# A nanobody against a Conexibacter XRE regulator, mutant by mutant

A leucine sits on a loop between helices of our target, an XRE family transcriptional regulator from Conexibacter, and the starting nanobody gathers its side chains around it. Every structure and outcome here is computed, and none comes from a binding measurement.

Target: MEHGVITITTADRLAFGRAVRELRGRRGMSLSELGRATLVHEGYLGAVERAEVEPTLRTMVRVAGGLGVPLSVLVERYETRRRAADGGGRDGGA

Starting nanobody: EVQLVESGGGLVQTGGSLRLSCTASGSIISGNTMGWYRQVPGTQYELVAGILVTGLTIYEDSVKGRFTISRDNAKNTLYLQMNSLKPEDTGMYYCAGFLFASKKSSWGQGTQVTVSS

Computed backbone of the complex, before any changes:
């Protein structure tokens, strides 16, 4: 990978969607409840969780806000899942 | 039980302004998702403006630049400043919140806004 180049892939959407679902699950929230907490349509949230759409920064901020966590917490869960999907040396070195 | 009470509705001419207030019986305006919804009889409720725990504000496209949501945590009050009102803004306006602790929505009784041409 070239230095400084970041490419969003299907793996990124999957990792993000699963991070959202994980955090929603920790709160015991349905998609309908998350929709009310984020003020985002539950259908769109479902599409985000299933990696059918790439969320905008605005959506990411709304999702974190509705989950009651800093955006950094959501991003950390995404990064952990993304690294696991890469099978990178960090997982192999654990 | 948390109660939400709206006030500030009324009759106003096109181009006028109103300020809606929503006072909560408990200290819930901060820490939860809060919003203003409106309904014309026989239609679905629509979100007009919302404010998330983080302070992020959200507006329906038709009201952007005209309406402003805000909160005063010390007074336990949510506000909606409505400027440049149009006849299509006519409806019953509700204060509502999604309460994280209970995972339930709480709604006020509504306040009528009528904009005459």
């Amino acid at each position: 990978m070239e230095h400084g180049v970041i490419t969003i892939t299907t793996a990124d959407r999957l990792a993000f969607g699963r991070a959202v679902r994980e955090l929603r699950g920790r709160r015991g929230m349905s998609l309908s409840e998350l929709g009310r907490a984020t003020l985002v349509h539950e259908g769109y949230l479902g599409a985000v969780e299933r990696a059918e759409v790439e969320p905008t920064l605005r959506t990411m901020v709304r999702v974190a806000g509705g989950l009651g966590v800093p955006l950094s917490v959501l991003v950390e869960r995404y990064e952990t899942r993304r690294r696991a999907a890469d099978g990178g040396g960090r997982d192999g070195g654990a | 039980e948390v109660q939400l009470v709206e006030s500030g509705g009324g009759l106003v001419q096109t181009g006028g302004s109103l300020r809606l207030s929503c006072t909560a019986s408990g200290s819930i305006i901060s820490g939860n998702t809060m919003g203003w919804y409106r309904q014309v009889p026989g239609t679905q409720y629509e979100l007009v403006a919302g404010i998330l725990v983080t302070g992020l504000t959200i507006y329906e496209d038709s009201v952007k630049g005209r309406f402003t949501i805000s909160r005063d945590n010390a007074k336990n009050t949510l506000y909606l400043q409505m400027n440049s009102l149009k006849p299509e803004d006519t409806g019953m306006y509700y204060c509502a919140g999604f309460l994280f602790a209970s995972k339930k929505s709480s709604w006020g009784q509504g306040t009528q806004v009528t904009v005459s041409s």

Numbering is sequential along each chain, without an antibody scheme. That leucine is target Leu39, met by the nanobody's framework Leu47 and two of its binding loops, CDR1 (Thr33) and CDR2 (Leu52, Ile58). CDR3 reaches toward target Met29, Glu33 and Arg36. All mutations are in the nanobody, and each mutant is compared with its parent, the best design so far.

## Leu52Gly and Phe98Tyr

Problem: Leu52 rests against target Thr38, Leu39 and Arg62, and CDR3's Phe98 against target Met29, Glu33, Arg36 and Ala37. Do these mutations improve complementarity?

Solution: No, predicted binding worsens sharply, with no reliable pose. Losing leucine's side chain may leave a hole.

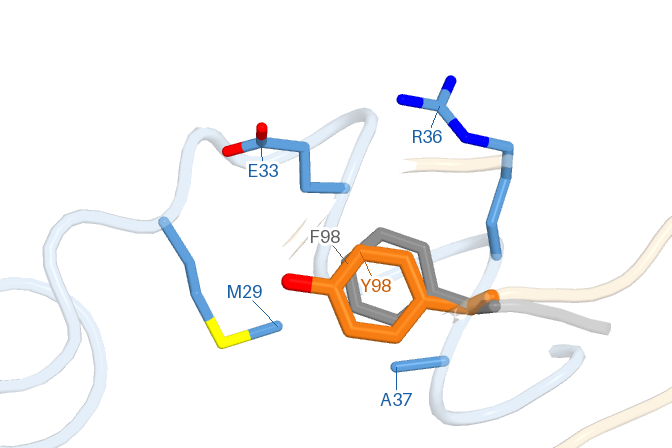
Phe98Tyr (old side chain gray, new orange) beside target Met29, Glu33, Arg36 and Ala37 (blue). Throughout, dashed lines are the polar contacts of just the one model drawn; the discussion ignores those that don't recur across predictions.

## Leu52Asp, Phe98Lys and Ser105Ala

Problem: The same packing residues change, along with Ser105, which hydrogen-bonds to target Arg36. Is this mutant at least as good as the parent?

Solution: No, it is predicted to fall far short and cannot be placed confidently. Burying charges is probably costly.

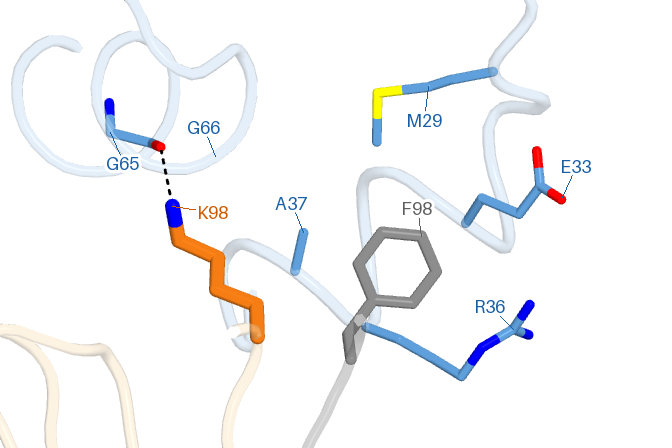
Phe98Lys near target Met29, Glu33 and Arg36.

## Thr54Asn, Phe100Leu and Lys103Leu

Problem: CDR2's Thr54 grazes target Gly65. In CDR3, Phe100 covers target Met29, Ala37, Gly66 and Leu67, while Lys103 hydrogen-bonds to target Arg27's backbone. Do these mutations weaken binding?

Solution: No, they strengthen predicted binding, and this becomes the parent. Asn54 hydrogen-bonds to target Val61's backbone, Leu103 lies against target Met29 and Glu33, and Leu100 makes only light contact. The new bond and packing may outweigh the losses.

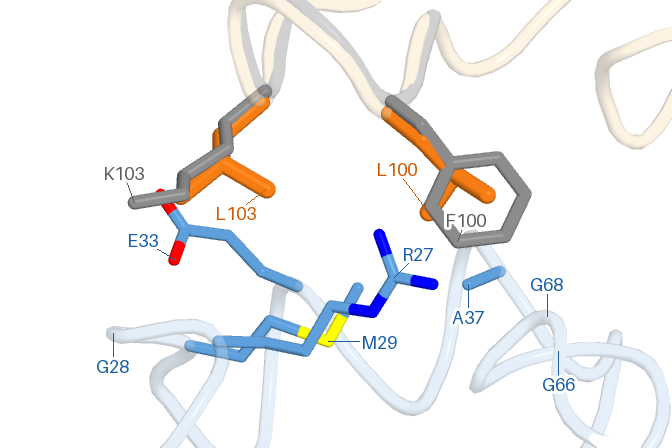
Lys103Leu and Phe100Leu near target Arg27, Met29 and Glu33.

## Leu52Ile, Leu56Val and Ile58Val

Problem: All three CDR2 residues touch target Arg62, and Leu52 and Ile58 also meet target Leu39. True or false: these mutations change binding very little.

Solution: False; predicted binding improves, giving a new parent. Ile52 and Val58 keep the same partners, while Val56 touches more lightly. Compact, beta-branched side chains may fit better, though the contacts don't show why.

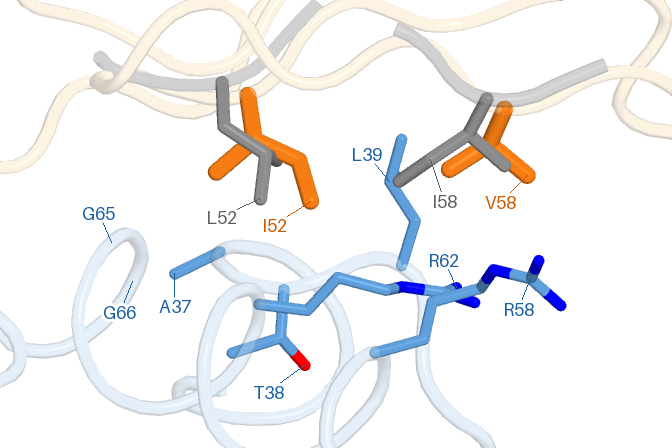
Leu52Ile and Ile58Val near target Leu39 and Arg62.

## Ile52Glu, Val53Ser and Leu100Asn

Problem: Ile52 contacts target Leu39 and Arg62, Val53 brushes target Gly65, and Leu100 skims target Arg27 and Met29. Is the mutant weaker or stronger?

Solution: Much weaker in the prediction, without a dependable pose. A carboxylate beside target Leu39 is a plausible cause.

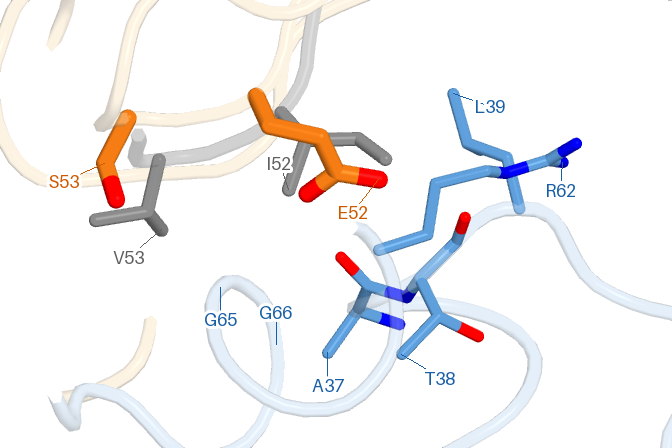
Ile52Glu and Val53Ser, laid onto the parent's pose, near target Leu39, Arg62 and Gly65.

## Gly31Lys and Leu99Ser

Problem: Neither Gly31 in CDR1 nor Leu99 in CDR3 touches the target consistently. Quick question: does this mutant bind better?

Solution: Yes, predicted binding goes up, and both mutations are carried forward. Neither new residue makes steady contact, leaving the gain unexplained.

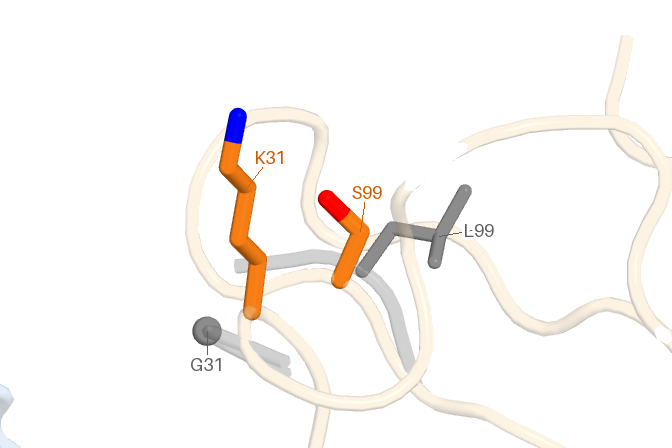
Gly31Lys and Leu99Ser, with no target residue close enough to draw.

## Ile52Leu, Asn54Asp and Val58Ile

Problem: Ile52 and Val58 meet target Leu39 and Arg62, and Asn54 bonds to target Val61's backbone. Do these mutations improve complementarity?

Solution: No, predicted binding worsens greatly. Positions 52 and 58 keep their partners and Leu100 gains packing, but Asp54 loses the hydrogen bond. Aspartate's inability to donate to a backbone carbonyl may matter, as may the two reversions.

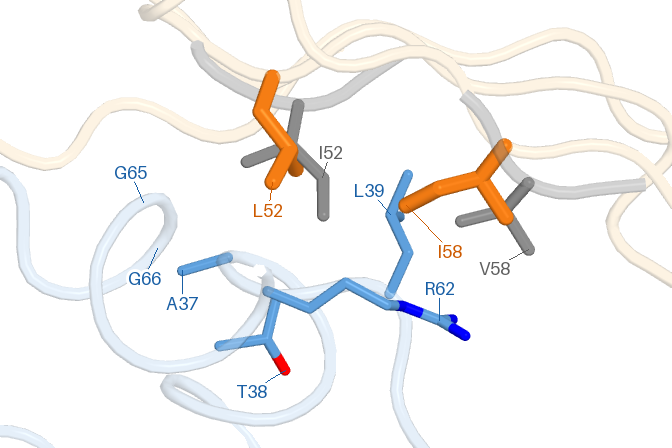
Ile52Leu and Val58Ile near target Leu39 and Arg62.

## Ala101Ser and Ser105Thr

Problem: In CDR3, Ala101 has no lasting contact and Ser105 bonds to target Arg36. Does this mutant clear the bar set by the parent?

Solution: Yes, it roughly matches it in predicted binding, though the parent stays. Thr105 also has a hydroxyl and keeps the bond, which probably explains the tie.

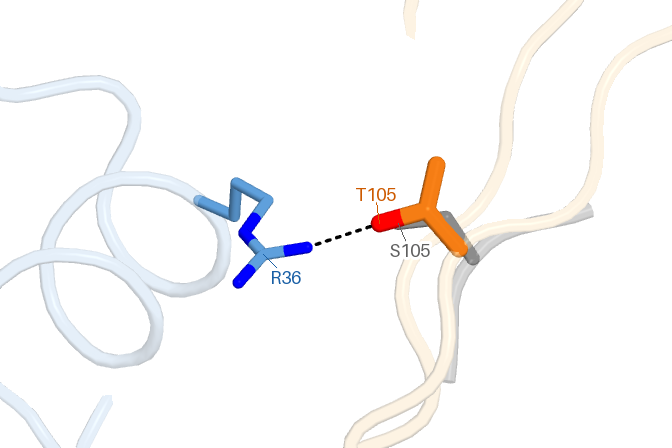
Ser105Thr beside target Arg36.

## Asn54His, Phe98Trp and Ser105Thr

Problem: Asn54 bonds to target Val61, while Phe98 and Ser105 both engage target Arg36. Do these mutations weaken binding?

Solution: Yes, predicted binding drops steeply. His54 bonds to target Val69's backbone instead, Trp98 adds target Met29, and Thr105 loses its bond. Despite some extra packing, the larger rings may shift the fit.

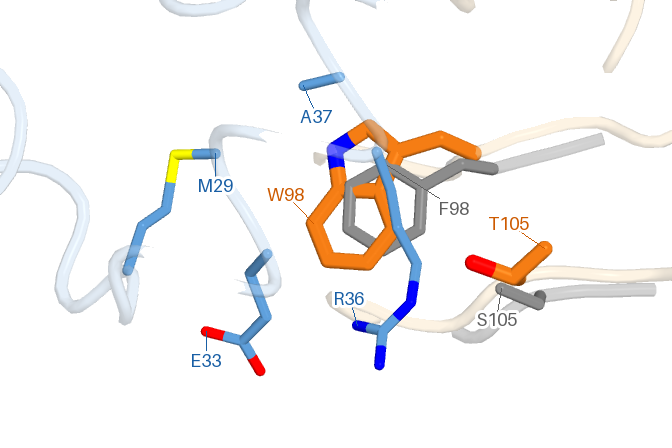
Phe98Trp and Ser105Thr near target Met29 and Arg36.

## Ile51Thr, Asn54Gln and Leu103Tyr

Problem: Ile51 grazes target Leu39, Asn54 bonds to target Val61, and Leu103 covers target Met29 and Glu33. True or false: binding changes very little.

Solution: False; predicted binding deteriorates badly. Gln54 and Tyr103 bond to the backbone of target Val69 and Arg27 respectively, but Val58 loses target Leu39. The longer side chains may pull the nanobody out of position.

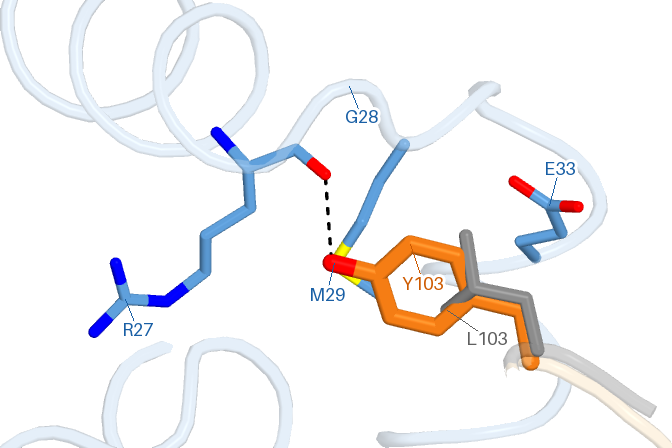
Leu103Tyr near target Arg27, Met29 and Glu33.

## Ile52Tyr, Val56Gln and Leu100Tyr

Problem: Ile52 and Val56 lean on target Arg62. In this parent, Leu100 meets target Arg27 through packing and a backbone hydrogen bond. Weaker or stronger?

Solution: Far weaker, as predicted here, with no trustworthy pose. Three larger side chains may crowd the interface.

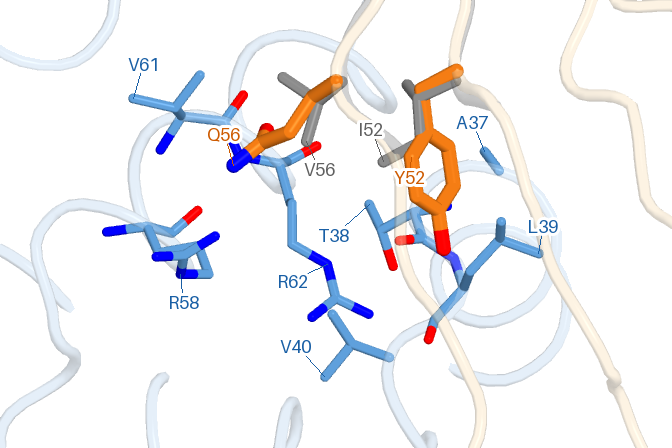
Ile52Tyr and Val56Gln, laid onto the parent's pose, near target Leu39, Val61 and Arg62.

## Leu100Phe and Leu103Asn

Problem: Leu100 sits against target Arg27, and Leu103 against target Met29 and Glu33. Does this mutant bind better?

Solution: No, it is predicted to bind much worse. Phe100 moves to target Met29, Ala37 and Gly66, while Asn103 bonds to the backbone of target Arg27 and Gly28. These contacts apparently cannot replace those of the leucines.

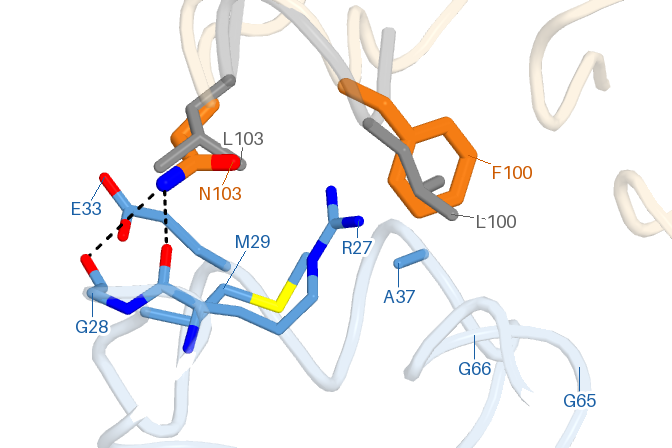
Leu100Phe and Leu103Asn near target Arg27, Gly28 and Met29.

## Gly50Thr, Phe98Trp and Leu103Tyr

Problem: CDR2's Gly50 just reaches target Leu39, while Phe98 and Leu103 share target Glu33. Do these mutations improve complementarity?

Solution: No, predicted binding worsens severely, and the pose is uncertain. Each mutation adds bulk, so crowding is plausible.

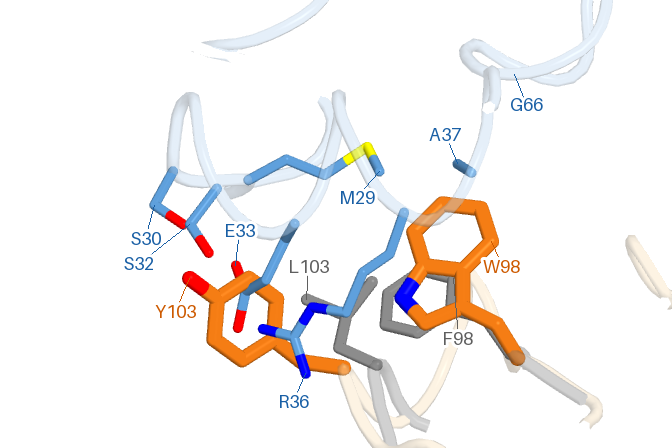
Phe98Trp and Leu103Tyr, laid onto the parent's pose, near target Met29, Glu33 and Arg36.

## Ile29Val, Val58Ile and Leu103Lys

Problem: CDR1's Ile29 makes no steady contact, Val58 touches target Leu39 and Arg62, and Leu103 covers target Met29 and Glu33. Does this mutant at least equal the parent?

Solution: No, predicted binding falls short. Lys103 keeps those partners and bonds to target Arg27's backbone, but Ile58 loses target Leu39, which may contribute.

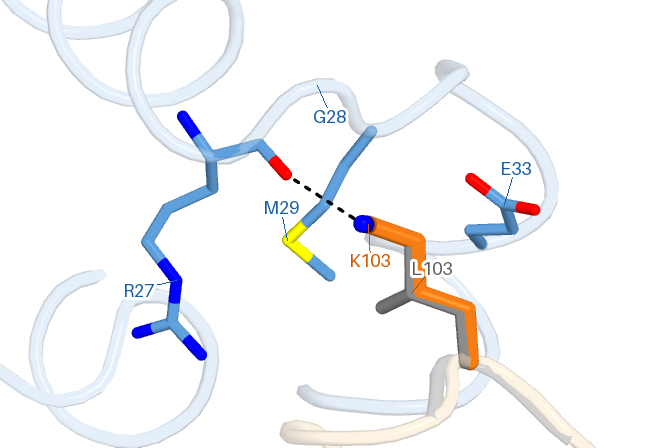
Leu103Lys near target Arg27, Met29 and Glu33.

## Val53Tyr, Val58Ile and Phe98Ile

Problem: Val53 brushes target Gly65, Val58 touches target Leu39 and Arg62, and Phe98 covers target Glu33, Arg36 and Ala37. Do these mutations weaken binding?

Solution: Yes, the predicted loss is large. Tyr53 reaches target Gly68, while Ile58 again misses target Leu39. Ile98 keeps the ring's partners but may cover them less well.

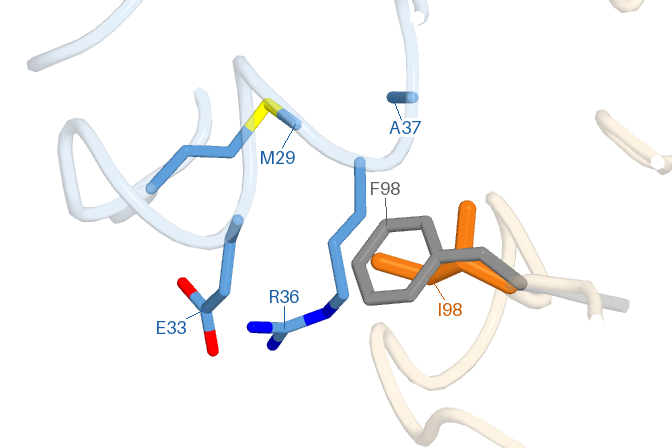
Phe98Ile near target Glu33, Arg36 and Ala37.

## Ile52Tyr, Val56Thr and Phe98Leu

Problem: Ile52 and Val56 contact target Arg62, and Phe98 lies along the target helix carrying Arg36. True or false: binding changes very little.

Solution: False; predicted binding deteriorates sharply, and no convincing pose emerges. Tyrosine may be too large for position 52, though it never appears alone.

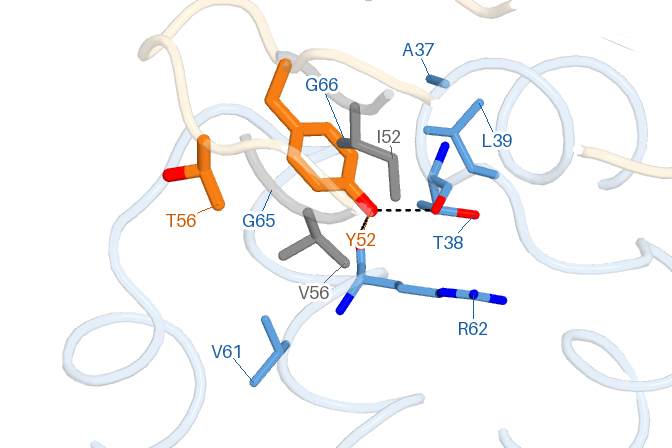
Ile52Tyr and Val56Thr near target Leu39, Val61 and Arg62.

## Gly50Tyr and Val58Asp

Problem: Gly50 skims target Leu39, and Val58 rests against it and target Arg62. Weaker or stronger?

Solution: Predicted binding is far weaker, with no settled pose. Added bulk and charge probably suit the surroundings of that leucine poorly.

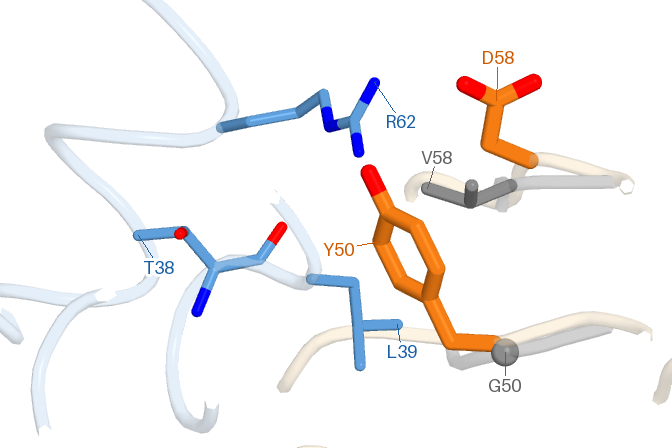
Gly50Tyr and Val58Asp, laid onto the parent's pose, near target Thr38, Leu39 and Arg62.

## What this target wants

The best design carries Gly31Lys, Leu52Ile, Thr54Asn, Leu56Val, Ile58Val, Leu99Ser, Phe100Leu and Lys103Leu. It is predicted to bind far better than the starting nanobody, through a confidently modelled interface.

Final nanobody: EVQLVESGGGLVQTGGSLRLSCTASGSIISKNTMGWYRQVPGTQYELVAGIIVNGVTVYEDSVKGRFTISRDNAKNTLYLQMNSLKPEDTGMYYCAGFSLASLKSSWGQGTQVTVSS

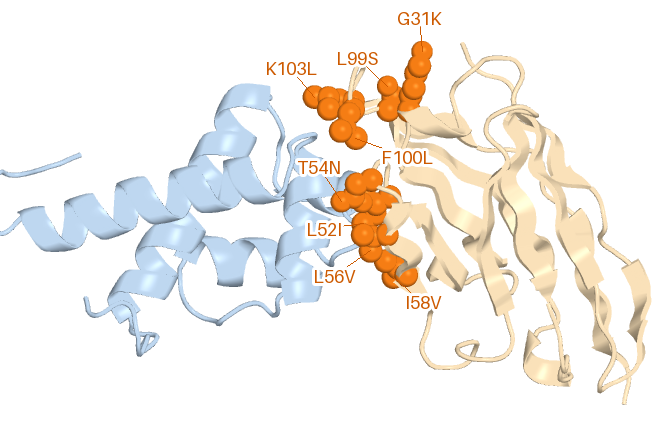
The final complex, with the target pale blue, the nanobody pale orange and mutated side chains as orange spheres.

Mutations always come in groups here, so preferences at single positions are inferences. Around target Leu39 and Arg62, the predictions favor compact hydrophobic side chains: the nanobody's Ile52, Val56 and Val58, supported by Thr33 and Leu47. Along target Met29 to Ala37, they favor the ring of Phe98 and the aliphatic Leu103, with Leu100 beside target Arg27.

The favored polar side chains are short: Thr33 and Asn54 bond to the backbone of target Ala37 and Val61, and a hydroxyl at position 105 meets target Arg36. Lys31 and Ser99 help as a pair, for unclear reasons.

The predictions argue against glycine, tyrosine or acidic residues at nanobody position 52, bulk at 50, aspartate at 58, and replacing Asn54 or Phe98. They favor keeping the hydrophobic fit over trading it for extra hydrogen bonds.